An arginine on a helix of the target, the enamine deaminase RidA from Pseudomonadota, stands out at this site: it offers a binder both a positive charge and a long stem to lean against.

Target sequence: MLKLHVLDQLYRHSSNVAHGVEVPAGARLLFTNGQVGTRPDGVTPGTTAEQTEVAFERLRAVLRAAGMGFADVVRFDVYFTDRADVPTFVAIRDRVMGGHKPGATLIVVQGLARPELKIEIEAVAAKVD

Starting minibinder, 77 residues: GNYRLIDYSVSEDGDEVRVVAVLMDEDQEDDWFAGKAVEFRLLDDGFEFLYSSVDEDDVSDVIQRLVRRVRRELRAR

This is the structural model for those sequences.
Amino acid sequence: MLKLHVLDQLYRHSSNVAHGVEVPAGARLLFTNGQVGTRPDGVTPGTTAEQTEVAFERLRAVLRAAGMGFADVVRFDVYFTDRADVPTFVAIRDRVMGGHKPGATLIVVQGLARPELKIEIEAVAAKVD
Amino acid sequence: GNYRLIDYSVSEDGDEVRVVAVLMDEDQEDDWFAGKAVEFRLLDDGFEFLYSSVDEDDVSDVIQRLVRRVRRELRAR
């Protein structure tokens, strides 16, 4: 079981993510590829909200293939092409993750691999069977 | 509080239409991490909340306006 460290002496912004996440001995590790908002039919929707939903569904599928779920996520690394889209990601992440609030790094970049991409999410997950 | 719609996502599965709305509290516009989500399903007449990270009474008017917008967009397809 993951141990989430939230330290009262450290600054916390409203996202309420953990300051650190400790993985127990013997856990299996999963490192996902970056997931973008492209649907199985190859179409990338035009809004960040739609792309974020697709990226999380892709993450869910990868986690499921490893016998894991969102509760097993240790951290996300998230890349945006527009700072204004951060609230959209946060809102959708909180809905998808329920009460689990692992670590995260959110970075605004000049661009992603294709020009229509607005967000890319990669994750590390861990589970003791 | 007063909530502003900043983004939304529409998904269709057969006859079912679901919408995820992303809202910001107008009193917290400077907090990039304060985005809130509401999910609802369109009904024949109205809508049904599926998830809300805020009090449903506080966002009912914003969501009703979004329902009308989404219905217009679906008809225009």

That arginine, R95, meets binder A37, E39 and Y51. Binder I6, V22 and M24 cover the target's nearby P87, T88, A91 and I92, binder D7 and S9 lie by target A49, and a binder loop reaches target H13 to S15 and V86. Each round edits the baseline, the best design so far. All structures and effects on binding here are computed, not measured.

## Round 1

What do V22I, F33Q and E39M do together?

Result: Predicted affinity falls sharply. Binder I22 keeps the valine's contacts, but neutral M39 cannot form the salt bridge to target R95. Q33 trades target S15 and V86 for V90, and binder D31 loses its hydrogen bond to target S14. Losing either the charge pair or the aromatic ring could be costly.

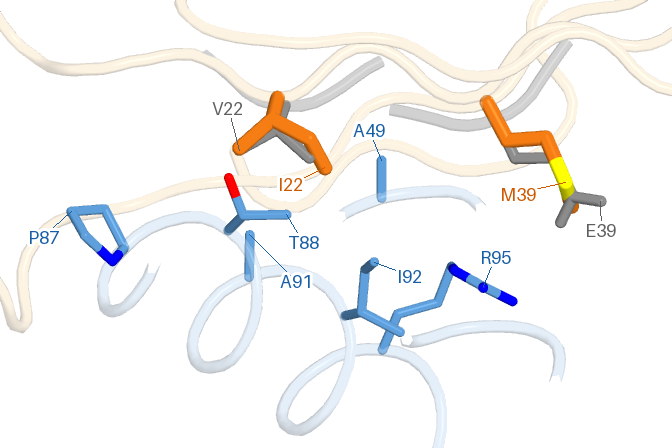
V22I and E39M, with old side chains gray, new ones orange, and target residues, including T88, I92 and R95, blue. The close-ups each come from a single predicted structure, whose polar contacts are dashed; the text goes by what most predictions agree on, which may be fewer bonds.

## Round 2

How does the binder respond to D7L and A37L?

Result: The pair is expected to hurt badly, and the binder can no longer be placed reliably. A leucine side chain cannot replace D7's hydrogen bond to the backbone of target A49. Leucine may also be too large where A37 fits against target A91 and R95.

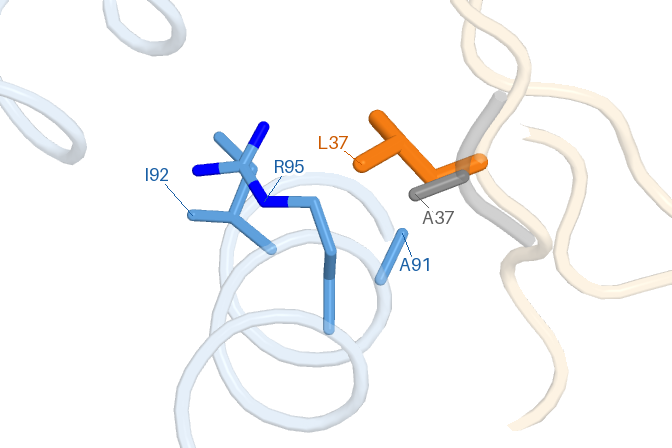
A37L beside target A91, I92 and R95.

## Round 3

Do S9D, F33D and L50I help or hurt?

Result: They are expected to hurt. Binder D9 brings negative charge close to target E50 and E53, a likely source of repulsion. D33 forms hydrogen bonds to target S14 and S15, but gives up the ring's contacts with H13 and V86, while binder D31 loses its own bond to S14. Binder position 50 stays off the interface.

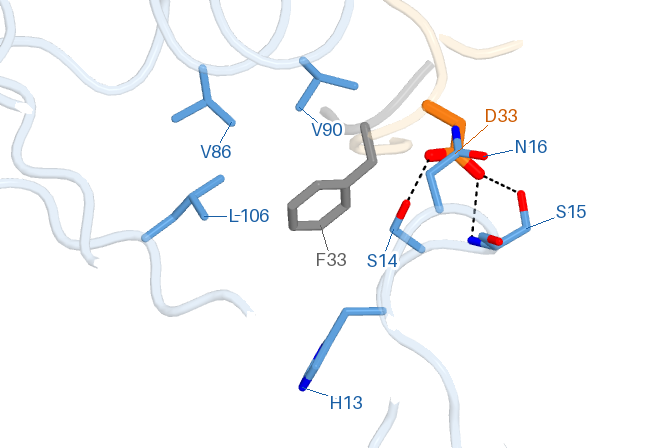
F33D among target residues including H13, S14, S15 and V86.

## Round 4

What follows from Y8F with V20D?

Result: Predicted affinity falls steeply, with no dependable bound arrangement. In the baseline, binder Y8 only grazes the target, and V20 sits at the edge of target E53, I92 and R95. Aspartate there may be repelled by E53 or weaken the binder's strand, though the light contacts settle little.

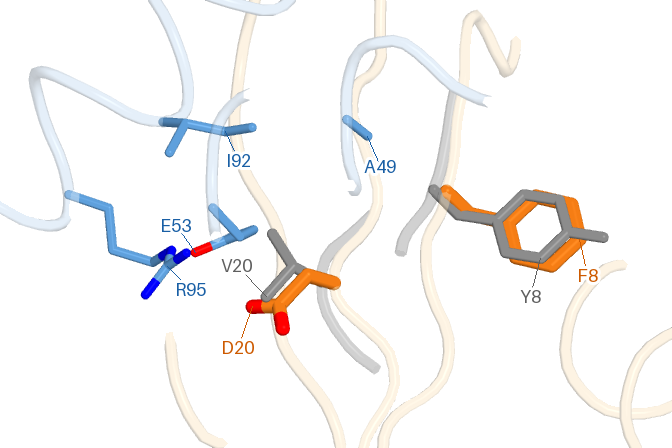
V20D and Y8F with target A49, E53, I92 and R95.

## Round 5

How do D7L, V20Y and G35Y fare?

Result: They are expected to hurt greatly, and the binder's placement becomes uncertain. D7's hydrogen-bonding group is again removed. Binder V20 and G35 only brush the target, G35 near P87, V90 and A91, but light contact need not mean there is room for a tyrosine.

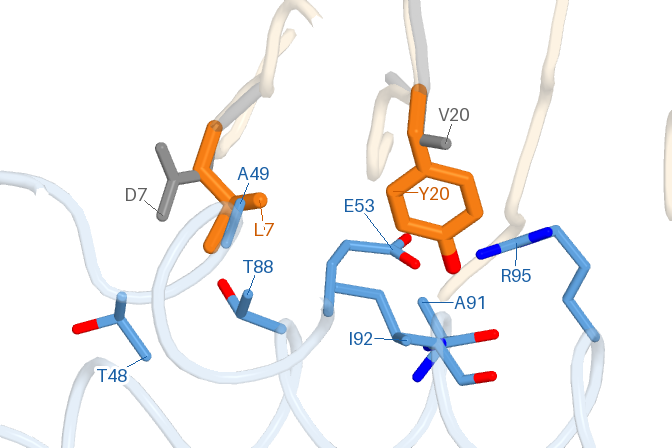
V20Y and D7L laid onto the earlier design's pose, near target A49, E53, T88 and R95.

## Round 6

What happens with Y8W, V20D and A34T?

Result: A large fall in predicted affinity follows, leaving no trustworthy structure of the complex. All three original residues are peripheral, with binder A34 just skimming target S14. V20D is shared with round 4 and is a natural suspect, but both rounds also alter Y8.

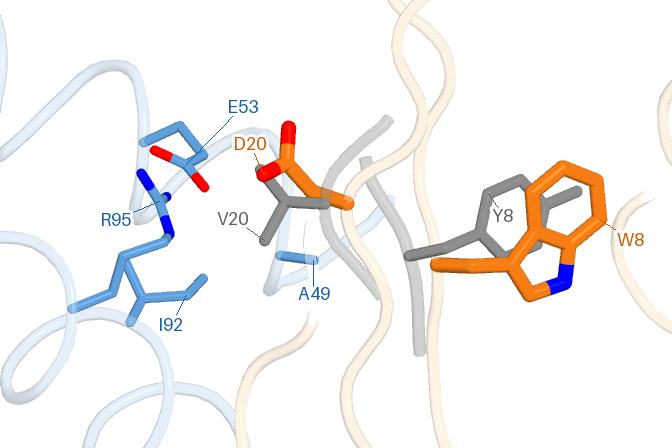
V20D and Y8W with target A49, E53, I92 and R95.

## Round 7

Where do S9H and F33M take the design?

Result: Predicted affinity falls far below the baseline. Binder H9 extends to target E53, while M33 exchanges target S15 and V86 for V90, and binder V22 loses target I92. Flexible methionine may be a poor substitute for a flat ring, or the larger histidine may disturb the fit.

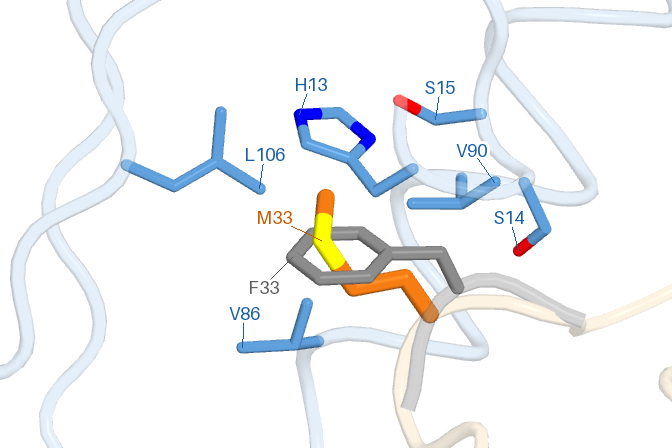
F33M among target residues including H13, S15, V86 and V90.

## Round 8

What is the effect of S9E, F33T and Y51W?

Result: Predicted affinity falls, and the binder shifts on the target. E9 gains hydrogen bonds to target T48 and a salt bridge to K118, and W51 spreads across target A91, I92 and R95. However, T33 makes only glancing contact, binder D7 loses its bond to target A49, and D7 and E9 approach the target's acidic D82 and D85, respectively. The new contacts apparently do not repay these costs.

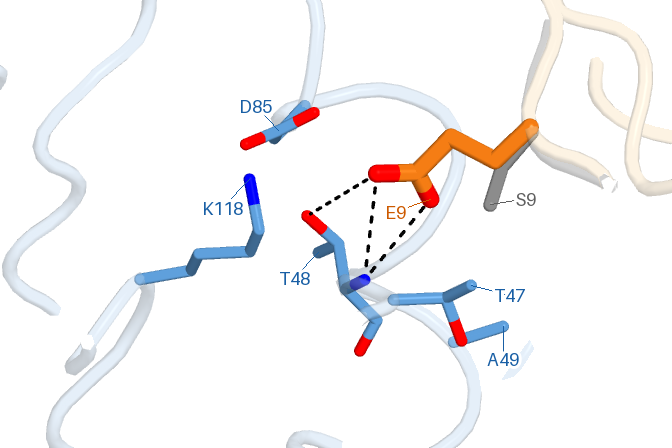
S9E with the old binder laid onto the new pose, near target T47, T48, D85 and K118.

## Round 9

Do W32L and S60E help or hurt?

Result: They are expected to help, and both enter the baseline. Binder L32 rests against target R83, V86 and P87, just as tryptophan does, so a smaller hydrophobic side chain seems sufficient. E60 lies off the interface in a binder helix, a structure that glutamate generally suits better than serine. The contacts do not explain the gain.

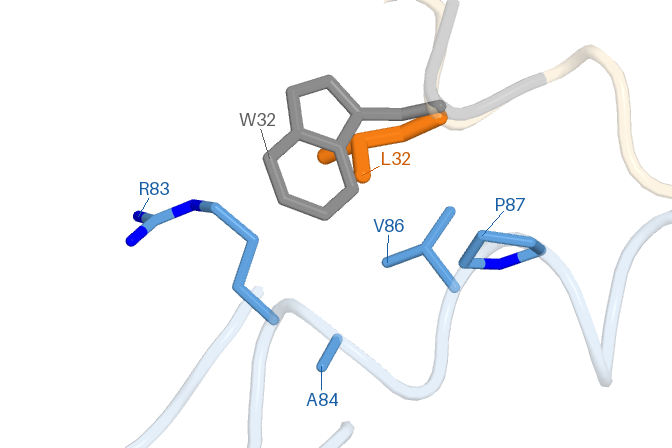
W32L beside target R83, A84, V86 and P87.

## Round 10

What comes of S9A with S11L?

Result: Predicted affinity rises, and both edits carry forward. Binder A9 keeps serine's contacts with target A49 and E50, with no hydroxyl to satisfy. L11 reaches target E53, which S11 does not consistently touch. Leucine can cover the carbon stem of a glutamate, so added nonpolar contact is a plausible reason, though neither edit is tested alone.

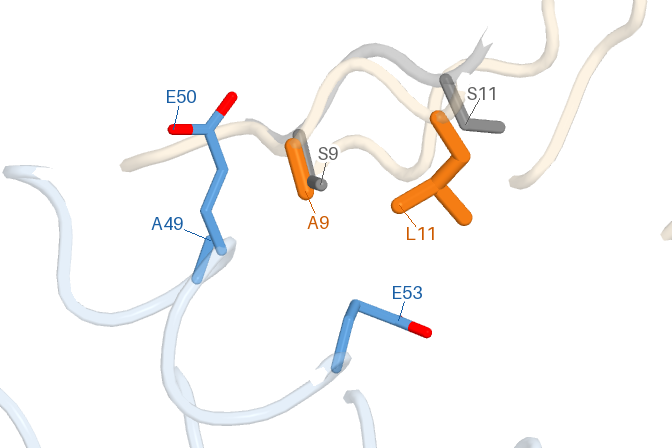
S9A and S11L facing target A49, E50 and E53.

## Round 11

How do D7M and A9G compare with the baseline?

Result: They are expected to hurt. Binder M7 touches target T47 and A49 but lacks aspartate's hydrogen bond, and G9 has almost no contact left. Binder Y8 gains a backbone hydrogen bond to target T47, while binder V22 and A37 lose target I92 and R95, respectively. Glycine may also loosen the strand.

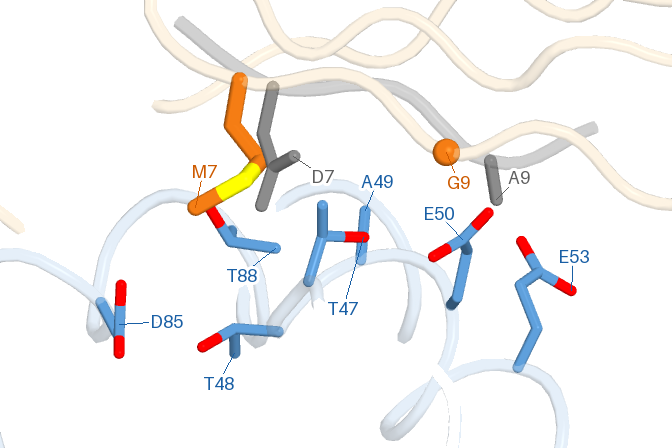
D7M and A9G near target residues including T47, A49, E50 and T88.

## Round 12

What do D7T and F33V do?

Result: Predicted affinity falls sharply. Binder T7 still touches target A49 and T88, but its hydroxyl does not take over the hydrogen bond. V33 lies against target S14 and S15, whereas F33 in this baseline meets H13 and S14. Binder I6, V22 and L32 also lose contacts, suggesting that the shorter side chains unsettle the wider interface.

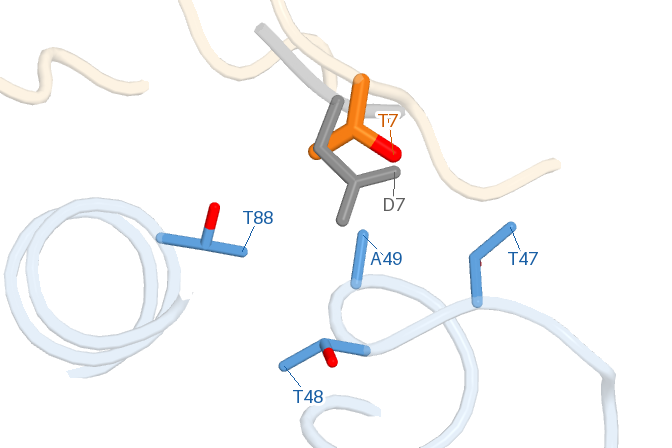
D7T beside target T47, T48, A49 and T88.

## Round 13

How does the design respond to G1R, V38A and S53A?

Result: Predicted affinity rises, and all three join the baseline. None of these binder positions has lasting contact with the target before or after, so the contacts offer no explanation. An effect on the binder's own fold is possible.

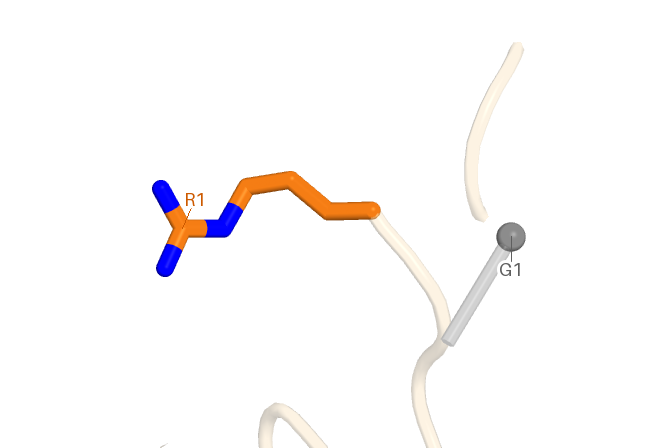
G1R with the old binder laid onto the new pose, and no target residue near enough to draw.

## Round 14

What follows from V20Y with V22L?

Result: The edits are expected to hurt severely, and no clear binding position emerges. In the baseline, binder V20 touches target R95, and V22 nestles among target T88, A91 and I92. Larger side chains may prop the binder's sheet away from this helix.

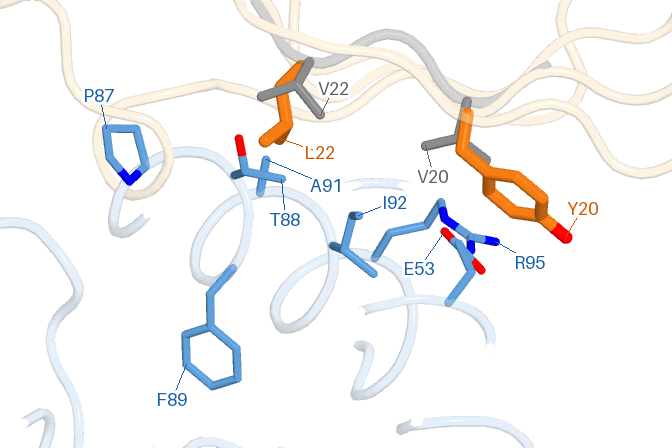
V22L and V20Y laid onto the earlier design's pose, near target T88, A91, I92 and R95.

## Round 15

How do A9R, A34I and A37S fare?

Result: Predicted affinity falls a long way, and the complex is too uncertain to read new contacts from. Arginine adds bulk where binder A9 meets target A49 and E50, and serine adds polarity where A37 meets target A91 and R95. Either could spoil a close fit, as could isoleucine near target S14.

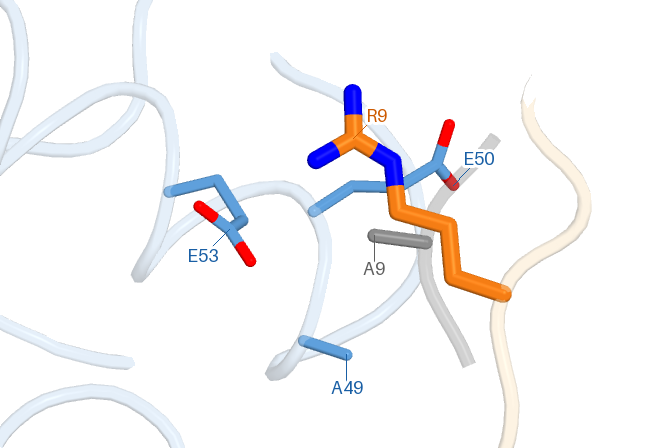
A9R with target A49, E50 and E53.

## Round 16

What is the effect of I6V and A9R?

Result: They are expected to hurt greatly. Binder R9 forms a salt bridge with target E53 but leaves A49, and the shorter V6 no longer reaches target P87. Binder V10 loses its backbone hydrogen bond to target E50, and binder L11 and V22 lose target E53 and I92, respectively. The charge pair seems not to compensate for the poorer fit.

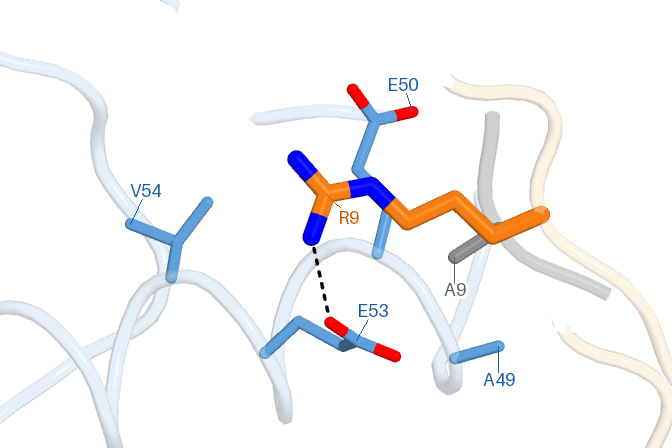
A9R with target A49, E50, E53 and V54.

## The best design

The round 13 design is the best overall, carrying G1R, S9A, S11L, W32L, V38A, S53A and S60E. Its predicted affinity is far above that of the start, and its interface is modelled with confidence.

Final sequence: RNYRLIDYAVLEDGDEVRVVAVLMDEDQEDDLFAGKAAEFRLLDDGFEFLYSAVDEDDVEDVIQRLVRRVRRELRAR

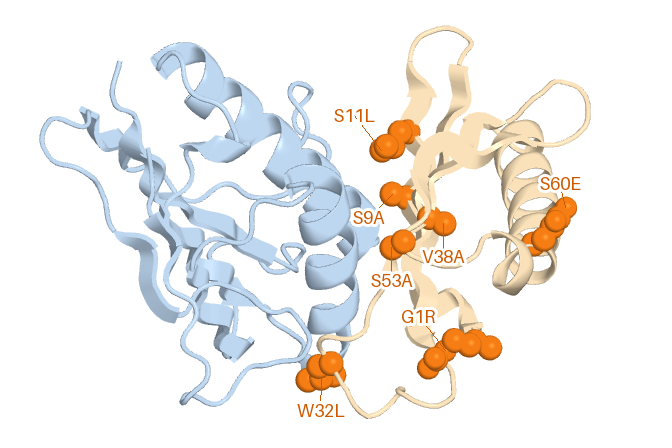
The whole final complex, with the target pale blue, the binder pale orange, and side chains that differ from the start as orange spheres.

## What this target wants

Because edits always come in groups, preferences at single positions are inferences. Along target A49, E50 and E53, the predictions favor a binder strand with aspartate at 7 to bond to the target backbone, a small alanine at 9 and leucine at 11. Every variant that replaces D7, or puts a large or charged residue at 9, has lower predicted affinity.

Against the target helix from P87 to R95, they favor nonpolar side chains of modest size: binder I6, V20, V22 and A37, alongside the unedited M24. Binder E39 supplies the negative partner for target R95, with Y51 lying against the same arginine. In the binder's loop, the favored design has D31 bonding to target S14, leucine at 32 by target R83, V86 and P87, and phenylalanine at 33 by target H13 and V86.

The predictions argue against replacing that ring with a polar or aliphatic side chain, adding bulk or charge at binder position 20, crowding positions 22 and 37, and bringing acids close to target E50 and E53. They also disfavor gaining a hydrogen bond or salt bridge at the expense of the surrounding fit.